# Shaping a nanobody against a CopG family protein

The target is a ribbon-helix-helix protein of the CopG family from Pseudomonadota, possibly a single domain of it.

Target sequence: MHFVAVIDKEPGSAFGIRFPEAPGCFSAADSFEDILPNAVEALALYFEDGEEAEPRGLEAVREEVAQDVAAGAFLMLVPHVPERRRTVRVNLSLDKGLLDTLDEAARMRGMTRSAFVARAAAREIRDPAG

Starting nanobody: QVQLQESGGGLVQTGGSLRLSCKASGRTADIYLTAWSRQAPGKQREFVASINRDGTHKYYSGSVKGRFTVSRDNAKETVYLQMNDLKPEDSAVYYCAANLGPSFAVSRTGAGYWGRGTQVTVSS

Folding the sequences together gives this model.
Amino acid sequence: MHFVAVIDKEPGSAFGIRFPEAPGCFSAADSFEDILPNAVEALALYFEDGEEAEPRGLEAVREEVAQDVAAGAFLMLVPHVPERRRTVRVNLSLDKGLLDTLDEAARMRGMTRSAFVARAAAREIRDPAG
Amino acid sequence: QVQLQESGGGLVQTGGSLRLSCKASGRTADIYLTAWSRQAPGKQREFVASINRDGTHKYYSGSVKGRFTVSRDNAKETVYLQMNDLKPEDSAVYYCAANLGPSFAVSRTGAGYWGRGTQVTVSS
């Protein structure tokens, strides 16, 4: 799921990062490149403490913070993979060769298929560029 | 390590003002963000206000925006919360909290360091 971050900066200062959908969740960044990693970390901390928040959608949040945007703030969609305490059954169609390779990799690490897939997906969601 | 101590709480009439202080000691140069939260009896701790290290980003909960002002004096290692136009619903124990990294969540006890709190009571 994704939450909307409001990013602001004054000349000579760090970027400020806040989340209208998660009040009390904050971050900052000294450079533009650090905005997303720091925002992702802040959401992880917020939800790790057992806080509850639901995304309201980009358009609803944009309307809510229109004044900030008019004053120079910008918006960023920040991914968060919720920590689930319940599993659900899903069916996937995957390439046979990929599945065999995936299963071998999971076995080598002492993991189930499901555990390997969940960890890989969480990593890709947190760091899509790399 | 960092220690935080709140002061300035007390009894005040509705409409009155009070200024809370949060004095930091220890490795204070490493503090990145300082925040105020509050907890009334039987209620969850809630975010009030926050201020970053250089004072350029200040944030307020909707319930206090326009009435409360957060500020800092780095020479004294102190963050202030000026509370104006106080209402009975502002009565709570006020806590300051600090974190050594840029990312911070203050609605719960998961922040890096917390003070012991100072009581604010607003009479009708």

The site includes target strand residues around G16 and F26, a helix bearing E41, L45 and Y46, and loop residues such as G24, D30 and D49. Numbering is sequential along each chain, not an antibody scheme.

All structures and outcomes here are computational predictions about the interface, not measurements. Each candidate changes the template, the best nanobody so far, and is compared with it.

## R108->H/G110->M/A111->R

In CDR3, R108 and G110 graze target D49, while A111 has no steady contact. What does changing all three do?

Result: The ranking is essentially unchanged, and the template stays. R111 forms a salt bridge with target E41 and rests on L45, H108's backbone bonds to D49, and M110 brushes R126. These added contacts bring no net benefit.

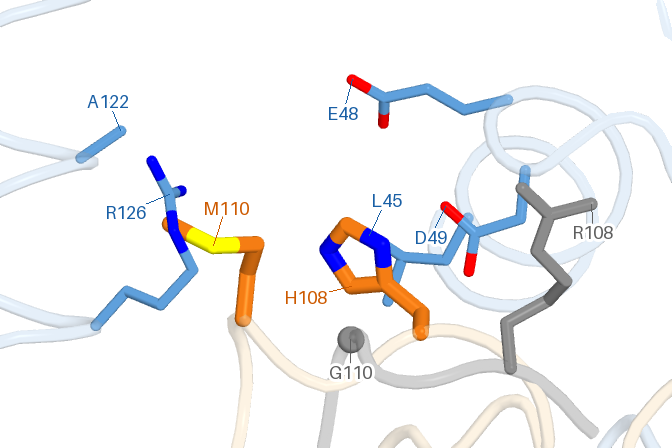
R108->H/G110->M near target L45, D49 and R126, with old side chains gray, new ones orange and target residues blue. Only one of the repeated predictions is pictured each time, with dashes for its possible hydrogen bonds; the description keeps to bonds found in a majority of the models.

## Y59->F/S103->D/V106->Y

CDR2's Y59 lies against target R18 and F26. In CDR3, S103 hydrogen-bonds to target S27, E41 and the N38 backbone, and V106 pairs backbones with G24. How do these replacements fare?

Result: The candidate ranks worse, with no reliable binding pose. Aspartate may be repelled by target E41, but no change is isolated.

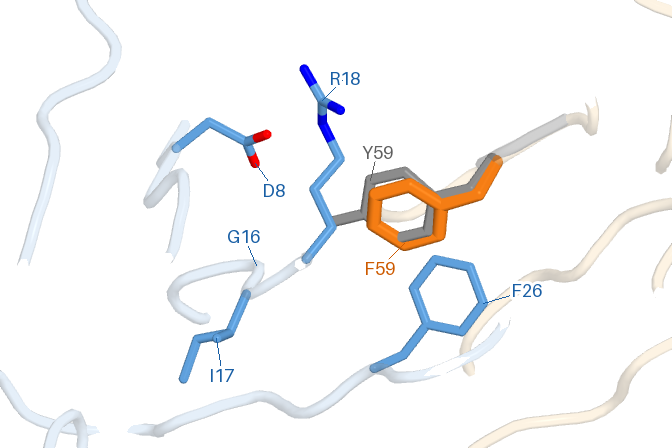
Y59->F beside target D8, R18 and F26.

## S107->T/T109->S

CDR3's S107 skims target E51, and T109 has no lasting contact. Does adding a methyl group to one and removing it from the other matter?

Result: Predicted affinity rises, and this becomes the template. T107 packs against target Y46 and E51, while S109 touches E48 and bonds to D49 through backbone and side chain. This closer fit seems to outweigh losses elsewhere, including the hydrogen bond from binder H57 to target D8.

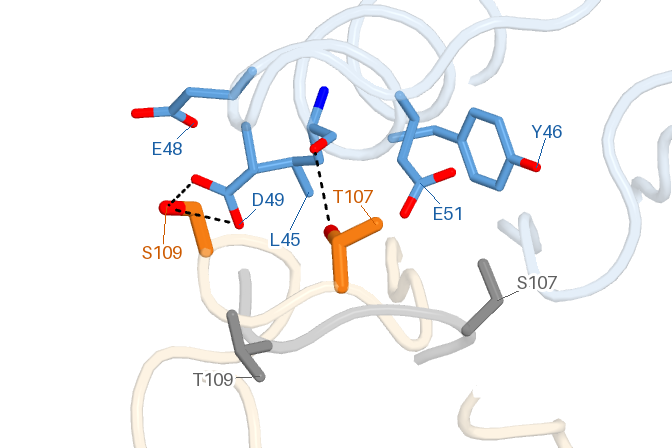
S107->T/T109->S near target Y46, E48, D49 and E51.

## T56->N/F104->S

CDR2's T56 lightly meets target G12 and S13, and CDR3's F104 pairs backbones with target F26. What follows from asparagine and serine here?

Result: The ranking falls sharply, and no dependable pose emerges. Serine can make the same backbone bond, so the ring may be needed to support the loop, though N56 could also be responsible.

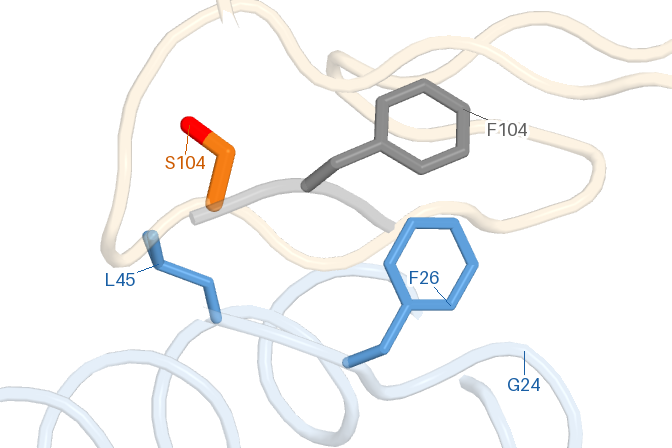
F104->S near target G24, F26 and L45.

## V106->Y

V106 sits against target G24 and bonds to its backbone. What about tyrosine on its own?

Result: The modelled interaction gets weaker. Both G24 contacts persist, and binder L33 and S50 now reach target F26, so the contacts do not explain the drop.

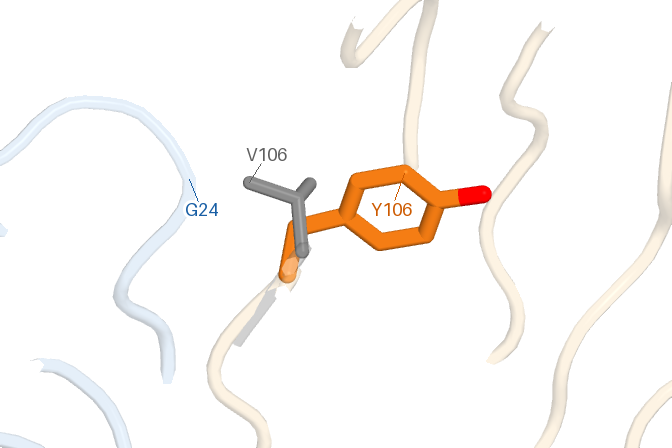
V106->Y beside target G24.

## H57->L

CDR2's H57 lies along target S13, A14 and F15, bonding to the A14 backbone. What happens with a nonpolar leucine?

Result: The change is predicted to stabilize the complex and is carried forward. L57 settles on target G16, and binder A105 gains contact with target L45. Glycine leaves the strand exposed, and leucine plausibly covers it well enough to repay the lost bond.

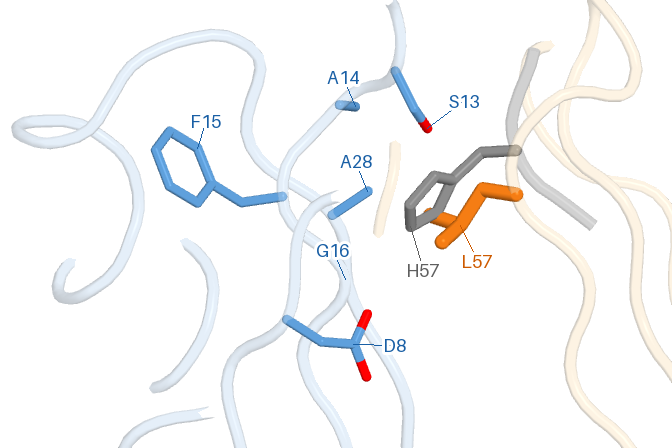
H57->L among target S13, A14, F15 and G16.

## R108->F

R108 bonds to target D49 through its backbone. Does its side chain matter?

Result: Predicted affinity falls steeply. The backbone bond survives, but binder Y59 loses its hydrogen bond to target D8. A greasy ring probably suits this acidic patch less than arginine or the polar histidine tried earlier.

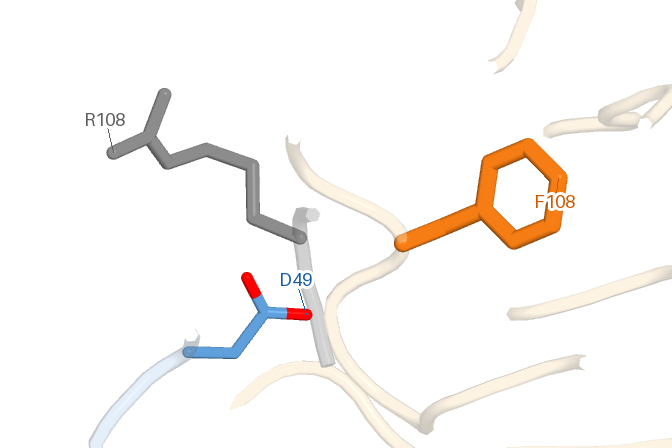
R108->F beside target D49.

## P102->R/S103->T/S109->R

CDR3's P102 packs and pairs backbones with target A28. S103 bonds to target S27, N38 and E41, and S109 to D49. How do two arginines and a threonine compare?

Result: The candidate ranks far worse. R102 and R109 form salt bridges with target D30 and D49, but T103 lacks the N38 and E41 bonds, and binder Y59 leaves target G16. The bridges apparently cannot offset these losses.

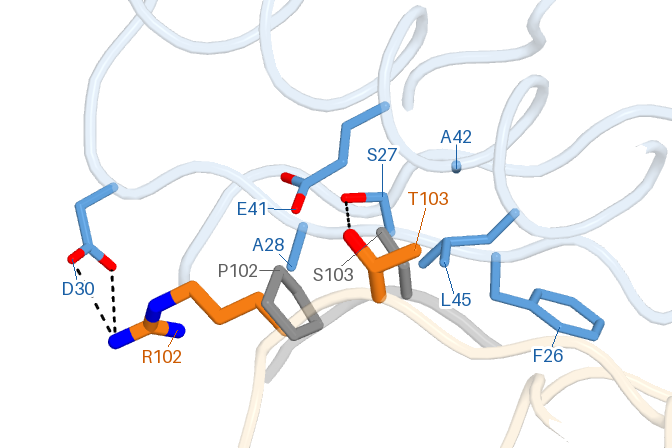
P102->R/S103->T near target S27, A28, D30 and E41.

## S103->L/R108->E/S109->R

S103 holds target S27 and E41, while R108 and S109 hold D49. What comes of changing these polar contacts together?

Result: Predicted affinity drops greatly, and the pose is uncertain. Leucine's side chain cannot hydrogen-bond, and glutamate brings negative charge near target D49. Either could contribute, as could R109.

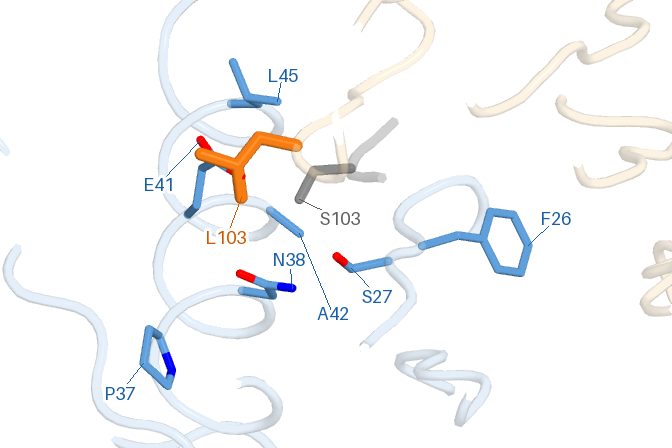
S103->L among target S27, N38, E41 and A42.

## Y59->G/F104->D/R108->M

Y59 now bonds to target D8 and the G16 and I17 backbones, and touches F26. The backbones of F104 and R108 bond to target F26 and D49. What do these replacements bring?

Result: The ranking is much worse, without a trustworthy pose. Removing two rings probably strips support around target F26, although blame cannot be divided.

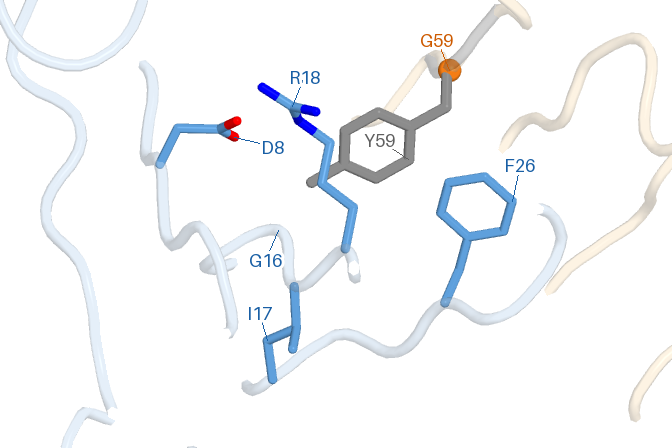
Y59->G near target D8, G16, I17 and F26.

## L57->F/R108->V/S109->T

L57 covers target G16, and R108 and S109 bond to D49. How does a ring plus two branched side chains perform?

Result: The modelled interaction weakens. F57 extends to target D8, K9 and E10, but V108 and T109 only graze D49, and binder Y59 loses its bonds to the target backbone. The lost hydrogen bonds likely count for more than the added packing.

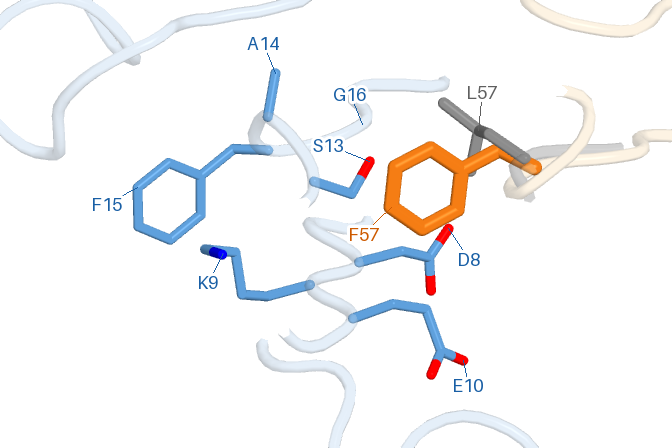
L57->F near target D8, K9, E10 and G16.

## Y32->V/A105->Y/S109->F

CDR1's Y32 touches target A28, A105 nestles against L45 and Y46, and S109 bonds to D49. What if one shrinks and two grow?

Result: The changes are predicted to destabilize the complex greatly, leaving no convincing pose. Two rings replacing small side chains may crowd the target helix.

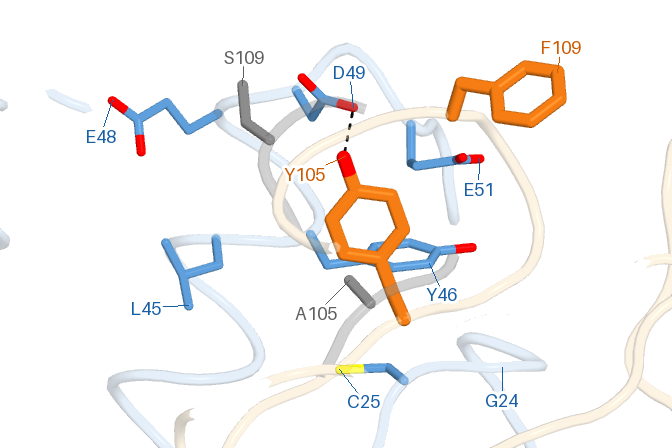
A105->Y/S109->F near target L45, Y46 and D49.

## L33->W/S103->N/V106->L

CDR1's L33 has no steady contact, S103 bonds to target S27, N38 and E41, and V106 meets G24. What does enlarging all three do?

Result: The candidate ranks better and becomes the template. W33 packs on target F26 and S27, and binder S50 and F104 also close on F26. N103 keeps the S27 and E41 bonds, and L106 keeps the G24 contacts. Fuller burial of F26 may outweigh the loss of Y59's bonds to the target backbone, though no single change can be credited.

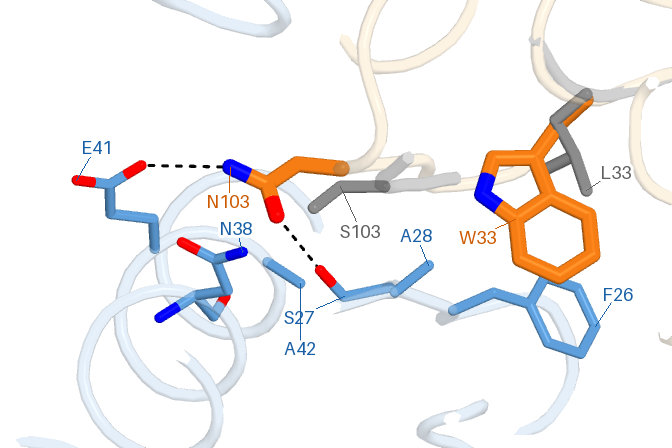
L33->W/S103->N near target F26, S27 and E41.

## F104->L/T107->D/S109->A

F104 packs and pairs backbones with target F26, T107 touches E51, and S109 bonds to D49. How do leucine, aspartate and alanine compare?

Result: Predicted affinity falls a long way. L104 retains the F26 contacts and D107 meets target Y46, but A109 loses hold. Binder R108 and N103 also lose their bonds to target D49 and E41. The missing hydroxyl and an added acid in acidic surroundings are plausible causes.

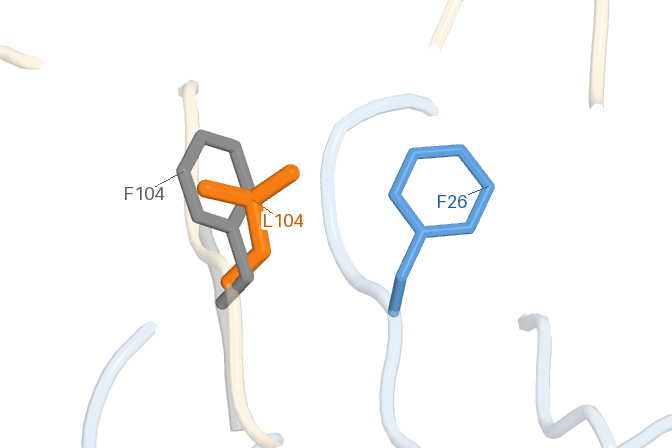
F104->L beside target F26.

## N99->Y/T107->I

CDR3's N99 has no persistent target contact, and T107 rests on target E51. What do more hydrophobic residues do here?

Result: The modelled interaction gets much weaker. I107 touches target Y46 and E51, Y99 still has no steady partner, and binder R108 gains a salt bridge with E51. Binder L106 stops packing on target G24, hinting at a shifted loop, but the contacts explain little of so large a drop.

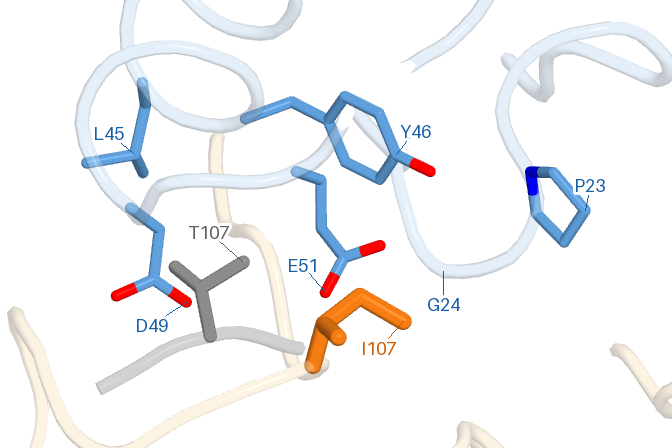
T107->I near target G24, Y46 and E51.

## R53->W/L100->R/P102->R

CDR2's R53 and CDR3's L100 make no steady contact, while P102 lies on target A28 and bonds to S27 and A28 through its backbone. What does this combination do?

Result: Predicted affinity rises, giving a new template. R102 trades proline's contacts for a salt bridge with target D30, while W53 and R100 remain without steady partners. The bridge may help, but it also appeared in a candidate that ranked far worse, so its value may depend on neighbors such as position 103.

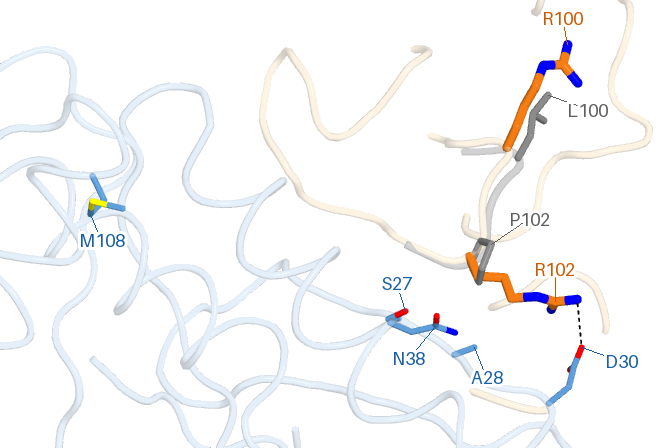
L100->R/P102->R near target S27, A28 and D30.

## G110->L

G110 only brushes target L45 and D49. What happens when it gains a leucine side chain?

Result: The candidate ranks worse, although L110 packs against target L45. The loop may prefer glycine's flexibility, but methionine was tolerated alongside other changes, so the cause is uncertain.

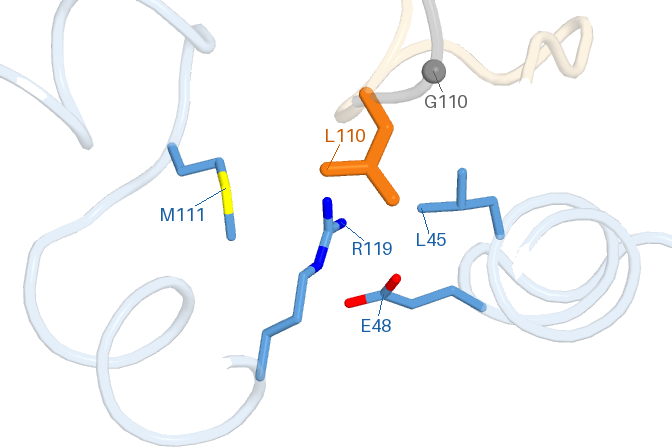
G110->L near target L45 and E48.

## What this target wants

The best design carries L33->W/R53->W/H57->L/L100->R/P102->R/S103->N/V106->L/S107->T/T109->S. It ranks far better than the start, with a confidently predicted interface.

Final sequence: QVQLQESGGGLVQTGGSLRLSCKASGRTADIYWTAWSRQAPGKQREFVASINWDGTLKYYSGSVKGRFTVSRDNAKETVYLQMNDLKPEDSAVYYCAANRGRNFALTRSGAGYWGRGTQVTVSS

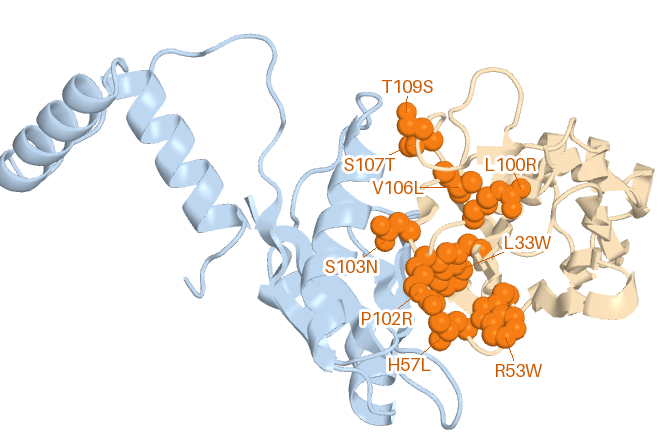
The final complex, with the target pale blue, the nanobody pale orange and changed side chains as orange spheres.

The predictions favor enclosing target F26 with the binder's aromatic W33, F47, Y59 and F104, while the backbones of binder 104 and 106 pair with target F26 and G24. Leucine at binder 57 suits target G16, and small A105 fits against L45 and Y46.

On the acidic side, they favor serine or asparagine at binder 103 for target S27 and E41, threonine at 107 beside E51, and R108 and S109 at D49. Arginine at binder 102 can reach target D30.

They disfavor tyrosine at binder 106, phenylalanine at 108 and leucine at 110, each tested alone. Grouped changes also caution against adding acids to CDR3, enlarging 105 or replacing S109. Extra contacts alone do not reliably raise predicted affinity, especially when existing hydrogen bonds are lost.